# Side-chain swaps in an antibody against an HNH domain protein

Our starting design was an antibody Fv, modelled with loops from both chains resting on an HNH domain-containing protein from Gammaproteobacteria.

Target sequence: MARPTTDQCQLCQRRVALTFHHLIPRKMHRRTYFRKHFDRAQLNEGIWVCRRCHRGIHKLYDEMTLAKQFASLTALQNDPAMKKHIAWVARQKGD

Starting design: VH: EVQLVQSGAEVKKPGASVKVSCKASGYTFTSFWIHWVRQAPGQGLEWIGGINPKNGFAYYRRKFQGRVTMTADTSTSTVYMELSSLRSEDTAVYYCARLGEFDGTGTDTLAYWGQGTLVTVSS VL: DVQVTQSPSSLSASVGDRVTITCRSSQSLIDFDGFNQLSWYLHKPGKAPQLLIYDGSDRVSGVPDRFSGSGSGTDFTLTISSLQPEDFATYYCLQVVALPATFGQGTKVEIK

Predicted complex (target, then binder):
Amino acid sequence: MARPTTDQCQLCQRRVALTFHHLIPRKMHRRTYFRKHFDRAQLNEGIWVCRRCHRGIHKLYDEMTLAKQFASLTALQNDPAMKKHIAWVARQKGD
Amino acid sequence: EVQLVQSGAEVKKPGASVKVSCKASGYTFTSFWIHWVRQAPGQGLEWIGGINPKNGFAYYRRKFQGRVTMTADTSTSTVYMELSSLRSEDTAVYYCARLGEFDGTGTDTLAYWGQGTLVTVSS
Amino acid sequence: DVQVTQSPSSLSASVGDRVTITCRSSQSLIDFDGFNQLSWYLHKPGKAPQLLIYDGSDRVSGVPDRFSGSGSGTDFTLTISSLQPEDFATYYCLQVVALPATFGQGTKVEIK
């Protein structure tokens, strides 16, 4: 794995302002299922992504789907719909 | 029970480097990011950067890019911040801080702080 | 970069006074999860900063109820309903909606 740079989006690799995406979205942390099956460390895991990639994550999938199916960087990177969105974002300029 | 204990005060000359340590206890070290914040005399708080001890990923404020390096040693539950090419403007108290949690402190806050390390850069 | 500006920069007050500090952001601090990514800290010389309020309005466990946070989006307020001797300090807001994380410039609360 190449050494990550300190200013790039973890999905599209652009050098723009970054926002934090909780891999298990914060709205899910209060639900009994997630409190029962995940420790606090797992609930706090996340990735730094640009606003366009972050917006795409939440437009494509609701929070329950994200928490159950896409709770890792690799799962997001391998998803065909996310890959299409990331490719589009990579061609954009600005935030 | 969460504690962050920092190394002692340092006096340095311009052009030198300083390496401040932050030893964590009372929680699973690799599960939370550690951030660094400084305060120069008469100034406000300034975020420097943060590191994920699980994988060594670090993000730095742009003004420190190229002069700051953050590392983590999981065997000692300790993070380090090294600042090179020191200038008098780098005189400050340096703090490490751990993120909070969803109940009680908020997941994206600086909830637990080290005691601070004074770094003095004198010409 | 997201800028946050505190008002006032300093104020003088007496024990028992109601104190109000504002924090205004150059852009909305509501994240994609729908939370205000704004927190308030108290800082005294020689001590580490202390987290008071998270998510704009949620009080940390153990923080006295005289401290309250309000606001959403770009405008936030910290209120101390009845100032106590231990409350004379500098107060900071912090945004973390985007990197770099940025503090307000601070509000020093002094004895009148």
């Amino acid at each position: 794995m190449a050494r990550p740079t300190t200013d790039q989006c973890q999905l599209c690799q652009r050098r723009v302002a970054l926002t934090f995406h909780h891999l298990i979205p914060r709205k899910m942390h209060r639900r009994t299922y997630f409190r029962k099956h995940f420790d606090r460390a797992q609930l706090n895991e996340g990735i730094w992504v640009c606003r366009r990639c972050h917006r795409g994550i939440h437009k494509l999938y609701d929070e329950m789907t994200l928490a159950k199916q896409f709770a890792s960087l690799t799962a997001l990177q391998n998803d065909p719909a996310m890959k299409k969105h990331i490719a589009w974002v990579a061609r954009q300029k600005g935030d | 029970e969460v504690q962050l204990v920092q190394s002692g005060a340092e006096v340095k000359k311009p052009g030198a480097s300083v390496k401040v340590s932050c030893k964590a206890s009372g929680y699973t070290f690799t599960s939370f990011w550690i951030h660094w914040v400084r305060q120069a005399p008469g100034q406000g708080l300034e975020w420097i950067g943060g590191i994920n001890p699980k994988n060594g990923f670090a993000y730095y404020r742009r003004k420190f890019q190229g002069r700051v390096t953050m590392t983590a040693d999981t065997s000692t539950s300790t993070v380090y911040m090294e600042l090179s090419s020191l200038r008098s403007e780098d005189t400050a108290v340096y703090y490490c801080a751990r993120l909070g949690e969803f109940d009680g402190t908020g997941t994206d806050t600086l909830a637990y702080w080290g005691q601070g390390t004074l770094v003095t850069v004198s010409s | 970069d997201v800028q946050v500006t505190q008002s006032p920069s300093s104020l003088s007050a007496s024990v028992g006074d109601r104190v109000t500090i504002t924090c205004r952001s150059s852009q909305s601090l509501i994240d994609f999860d729908g939370f205000n990514q704004l927190s308030w800290y108290l800082h005294k010389p020689g001590k580490a900063p202390q987290l008071l309020i998270y998510d704009g309005s949620d009080r940390v466990s153990g923080v006295p109820d005289r401290f309250s946070g309000s606001g959403s989006g770009t405008d936030f307020t910290l209120t101390i309903s009845s100032l106590q001797p231990e409350d004379f300090a500098t107060y900071y807001c912090l945004q973390v909606v985007a990197l770099p994380a940025t503090f307000g410039q601070g509000t020093k609360v002094e004895i009148k």

I'll prefix antibody residues with H: for heavy and L: for light, numbered sequentially along each chain. Target residues have no prefix.

The site was rich in arginine and histidine. H:E101 and H:D103 formed salt bridges with R40, as did H:D108 and L:D55 with R26, while H:W33, H:Y59 and L:L99 gathered around W48 on a target strand. Every structure and outcome here was predicted, and none was tested experimentally.

## L:F32D/L:L99Q

Our first variant, L:F32D/L:L99Q, underperformed the start in silico. L:F32 in CDR-L1 had lain against the helical residues R51, H54, R55 and H58, and L:L99 in CDR-L3 against W48. The variant could not be placed reliably. Making two hydrophobic contacts polar probably cost packing, though we can't apportion the blame.

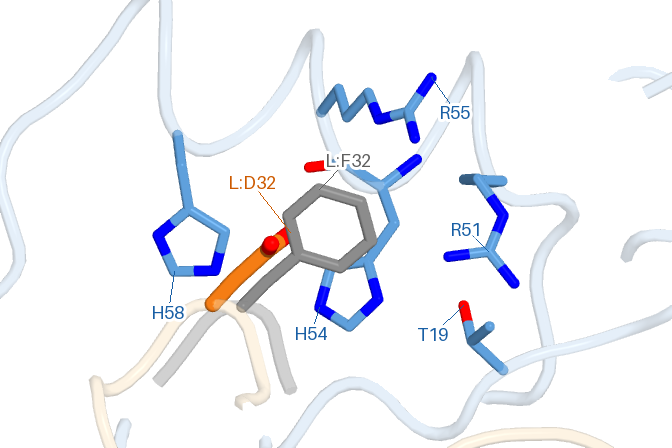
L:F32D beside R51, H54, R55 and H58, with the old side chain gray, the new one orange and target residues blue. Throughout, dashed lines are the polar contacts of just the one model drawn; the text goes by what most predictions agree on, which may be fewer bonds.

## L:Q27M/L:A98P

With L:Q27M/L:A98P, the design underperformed the start. L:Q27 had hydrogen-bonded to R51, and L:A98 had only grazed L18, T19 and R51. No dependable pose emerged. Methionine lacks glutamine's amide, and proline may have distorted the neighboring backbone hydrogen bond between L:L99 and L18.

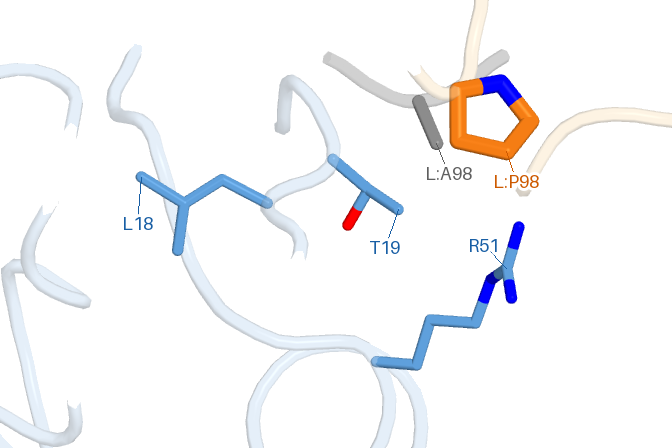
L:A98P with L18, T19 and R51.

## H:S31L/H:D108M

The start also outperformed H:S31L/H:D108M, whose position on the target was uncertain. Methionine could not reproduce the hydrogen bond to H22 and salt bridge to R26 made by H:D108 in CDR-H3. Leucine, meanwhile, may have been too bulky where H:S31 met A41.

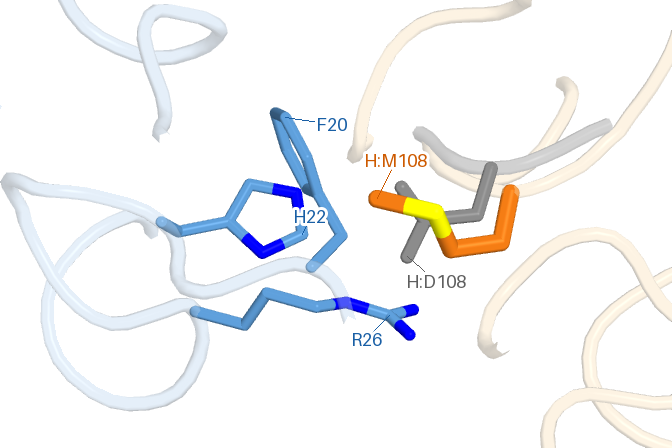
H:D108M near F20, H22 and R26, with the variant laid onto the earlier design's pose.

## H:D108G/L:F35V

Next, H:D108G/L:F35V underperformed in silico, leaving the start as the best design so far. Both original residues had held R26, one by charge and one with its ring. Removing both side chains plausibly loosened that grip, but there was no trustworthy pose to confirm it.

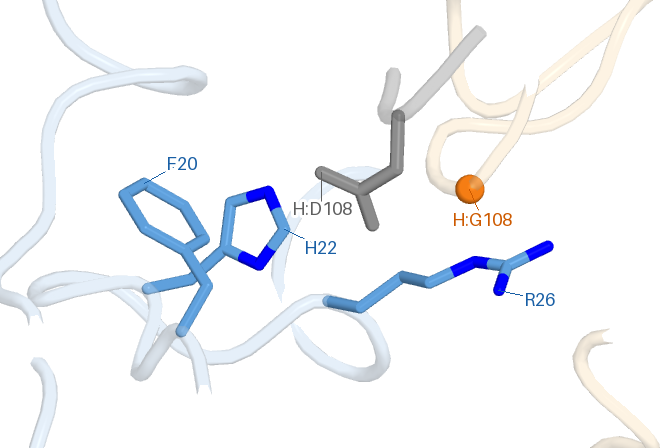
H:D108G beside F20, H22 and R26.

## L:D33E/L:V97Y

L:D33E/L:V97Y outperformed the start by a wide margin. In CDR-L1, L:D33 had simply leaned on R26. Glutamate, one carbon longer, also packed against P25 and hydrogen-bonded to the backbone of R26 and K27, while its own backbone bonded to K27. It did, however, come close to the like-charged E63.

In CDR-L3, tyrosine settled against T19, which valine had hardly reached. Elsewhere, H:T107 gained packing with R26 and L:F35 with K27, while H:F57 left Q10. Extra reach may have helped at either swapped position, and both swaps were carried forward.

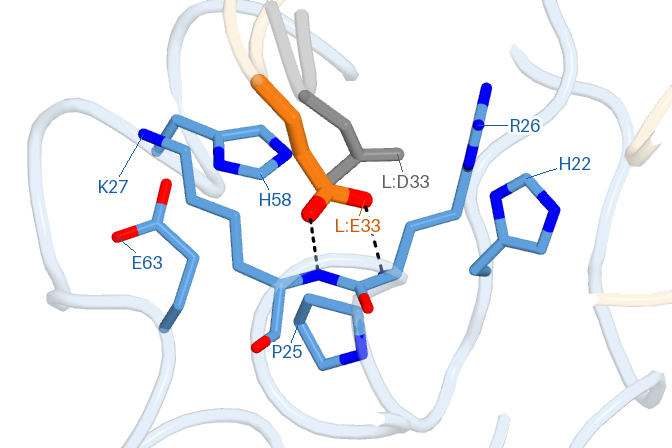
L:D33E among P25, R26, K27 and E63.

## H:S31A/H:F57V

Adding H:S31A/H:F57V gave a variant that outperformed the best design so far. In CDR-H1, alanine kept serine's contact with A41, added R40 and made a backbone hydrogen bond to N44. In CDR-H2, H:F57 had by then been resting on R3, whereas valine only brushed T6. A snugger fit against the helix may have outweighed the lost ring, though neither swap was tested alone. Both stayed.

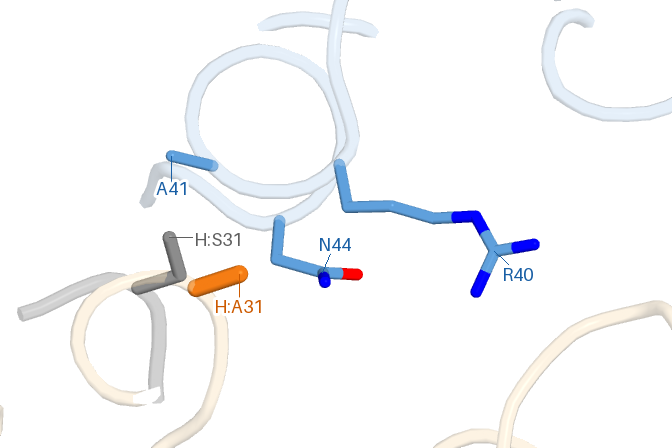
H:S31A with R40, A41 and N44.

## H:Y59I/H:T107S/H:D108N/L:F35Y

The combination H:Y59I/H:T107S/H:D108N/L:F35Y underperformed the best design so far and was dropped. H:I59 retained T6 and W48 but lost tyrosine's contact with L18. H:N108 gave up the bonds to H22 and R26 and merely skimmed F20 and H22.

The other swaps looked milder: H:S107 added a hydrogen bond to R26, and L:Y35 still covered R26 and K27. The losses presumably dominated, despite new links from H:D103 to R35 and L:Q27 to R51.

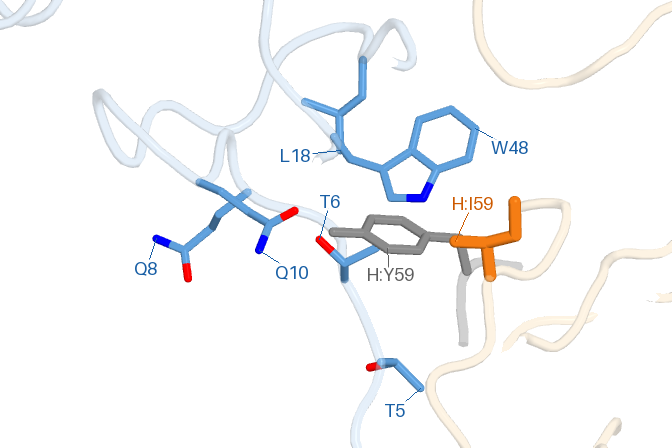
H:Y59I near T6, L18 and W48.

## H:L99T/H:G106F/H:D108Q/L:A101F

The combination H:L99T/H:G106F/H:D108Q/L:A101F outperformed the best design so far and replaced it. H:G106 in CDR-H3 had made no lasting contact. Phenylalanine there nestled among H29, R40, L43 and N44, with backbone hydrogen bonds to R26 and H29. At two other previously idle positions, L:F101 reached W48 and H:T99 lightly touched N44.

H:Q108 traded aspartate's bonds to H22 and R26 for packing on F20, so that salt bridge was dispensable in this setting. H:T105 gained H29 and R30, and L:Q27 bonded to R51, while H:F102 left H29 and R35, and H:F32 left N44. The new rings offer a likely explanation, but the credit belongs to the four swaps together.

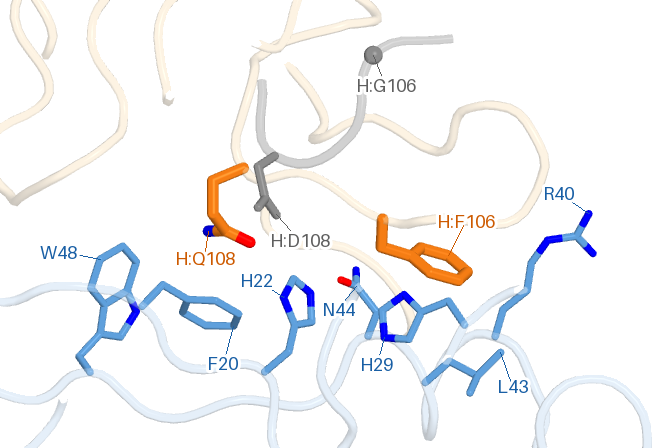
H:G106F/H:D108Q among F20, H22, H29, R40, L43 and N44, with the old binder laid onto the new pose.

## H:A58L/H:G104Y

H:A58L/H:G104Y ran about level with the best design so far and was not kept. Tyrosine lay against R35, R40 and L43, where glycine had only grazed H29 and R30. Position H:58 stayed peripheral. H:F106 lost its backbone bond to H29, perhaps cancelling the gain.

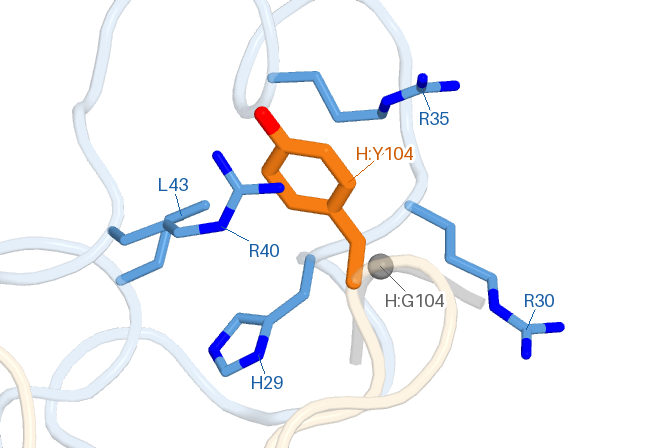
H:G104Y with H29, R30, R35, R40 and L43.

## H:F32Y/H:D103G

Little changed in silico with H:F32Y/H:D103G, and neither swap was retained. Either ring at H:32 made only glancing contact. Glycine formed a backbone hydrogen bond to R30, replacing an aspartate that by then scarcely met R30 or R35. Neither original side chain seemed to be contributing much.

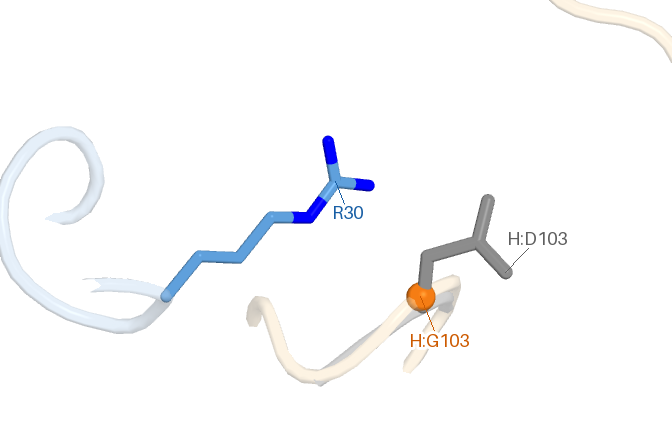
H:D103G beside R30.

## H:G100L/H:T105I

H:G100L/H:T105I roughly matched the best design so far, which stayed in place. Neither residue at H:100 engaged the target steadily. H:I105 kept R30 and exchanged H29 for R26. H:D103 gained a salt bridge and backbone bond to R30, but H:F106 lost its backbone bond to R26, apparently an even trade.

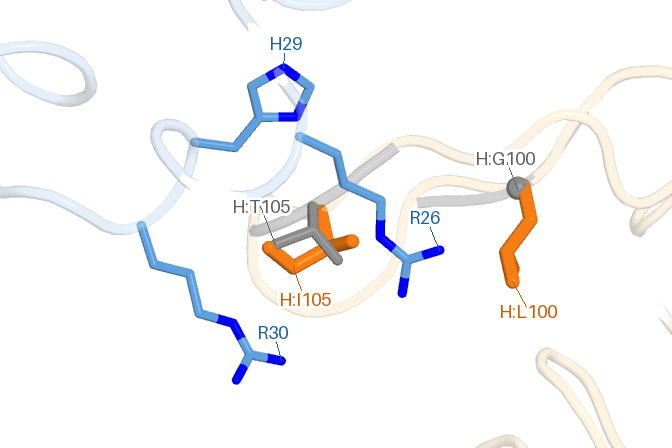
H:G100L/H:T105I with R26, H29 and R30.

## H:T107V/L:F101M

The result for H:T107V/L:F101M was a near tie, and it was set aside. Valine kept little of threonine's contact with R26, and methionine lost phenylalanine's hold on W48. The contacts don't explain why this cost so little, and they caution us against crediting L:F101 for the earlier gain.

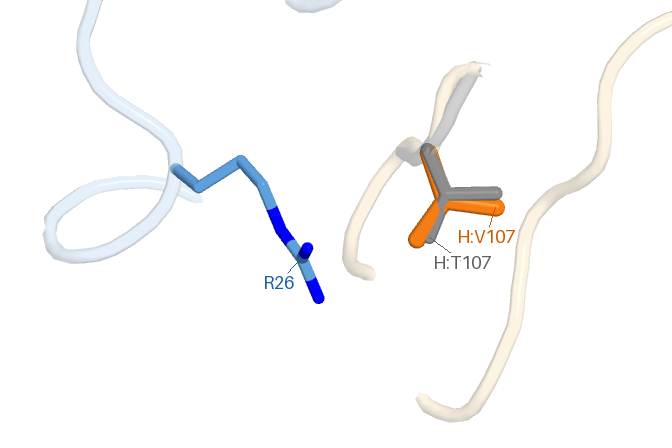
H:T107V beside R26.

## H:A58T/H:E101D

H:A58T/H:E101D neither outperformed nor underperformed the best design so far, so it went no further. Threonine made hydrogen bonds to the backbone of P4 and T6, along a loop that alanine had only brushed. H:D101 preserved the salt bridge to R40, but the positive H:R98 now sat near that arginine, possibly offsetting the new bonds.

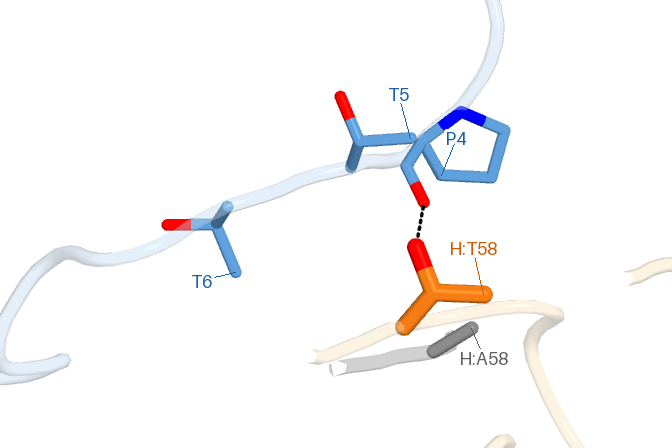
H:A58T alongside P4, T5 and T6.

## H:V57L/H:T105I

Performance held steady with H:V57L/H:T105I, which was not adopted. Leucine reached P4, where valine had no persistent contact. H:I105 again exchanged H29 for R26, and H:D103 gained a backbone bond to R30. Extra contact with the target's N-terminal stretch seemed to buy little.

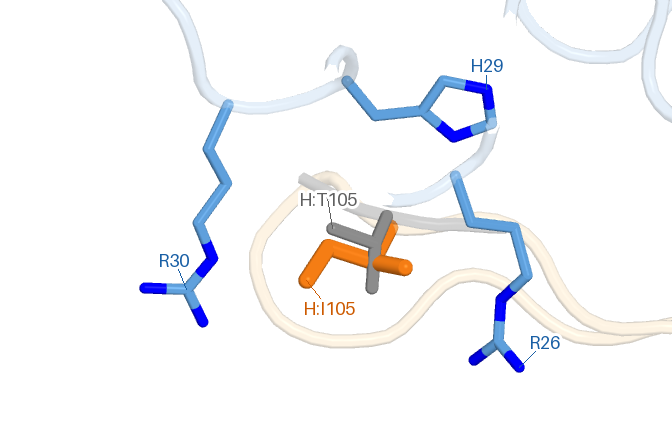
H:T105I near R26, H29 and R30.

## H:T109E/L:L99I

H:T109E/L:L99I performed on a par with the best design so far and did not replace it. Position H:109 remained disengaged. L:I99 preserved leucine's backbone bond to L18 and contact with W48, and added packing on L18. H:W33 gained F20, while H:F106 lost its backbone bond to R26, so the changes may have balanced out.

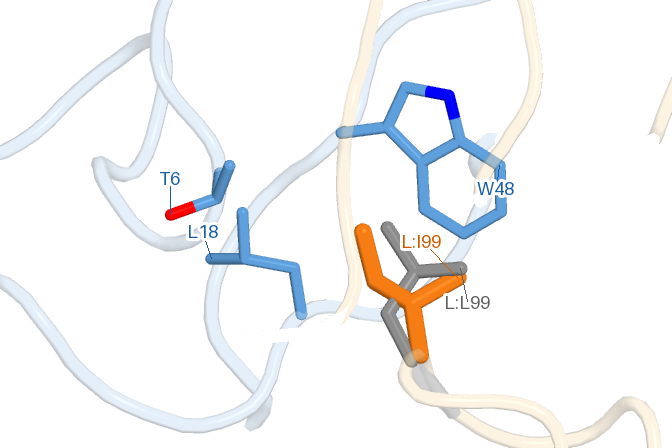
L:L99I with T6, L18 and W48.

## H:S31A/H:F57V/H:L99T/H:G106F/H:D108Q with L:D33E/L:V97Y/L:A101F

The best design overall carried these eight swaps. It far outperformed the start in silico, and its interface was predicted with confidence.

Final design: VH: EVQLVQSGAEVKKPGASVKVSCKASGYTFTAFWIHWVRQAPGQGLEWIGGINPKNGVAYYRRKFQGRVTMTADTSTSTVYMELSSLRSEDTAVYYCARTGEFDGTFTQTLAYWGQGTLVTVSS VL: DVQVTQSPSSLSASVGDRVTITCRSSQSLIDFEGFNQLSWYLHKPGKAPQLLIYDGSDRVSGVPDRFSGSGSGTDFTLTISSLQPEDFATYYCLQVYALPFTFGQGTKVEIK

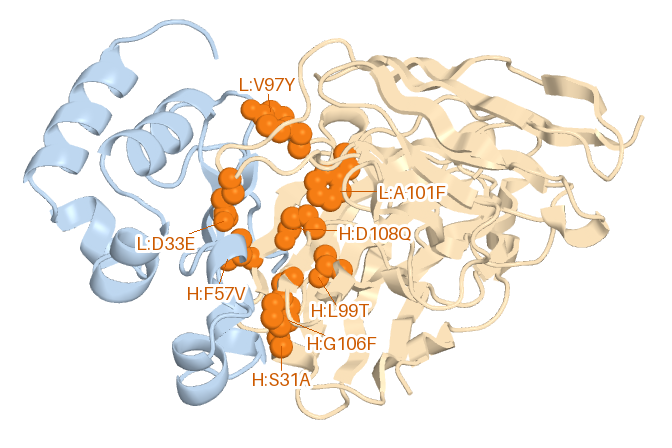
The final complex, with the target pale blue, the binder pale orange and side chains that differ from the start as orange spheres.

So what did this target want? Although the site was basic, the predictions favored close packing and backbone hydrogen bonds alongside a few salt bridges: H:E101 with R40, L:D55 with R26, and H:K54 with E45. Because swaps always came in groups, preferences at single positions remain inferences.

Around R26 and K27, the favored arrangement had glutamate at L:33 and a ring at L:35. Along the R40 helix, it had a small residue at H:31 and an aromatic at H:106 that also reached H29. On the strands, L:Y97 covered T19, H:Q108 met F20, and W48 was enclosed by H:W33, H:Y59 and leucine or isoleucine at L:99. L:F32 and L:Q27 held the R51 helix.

The predictions disfavored variants that made L:32 and L:99 polar, put proline at L:98 or leucine at H:31, removed the ring at L:35 or H:59, or surrendered the bonds of H:D108 without new packing in return. Once the central contacts were in place, adding more around the rim brought no clear predicted benefit.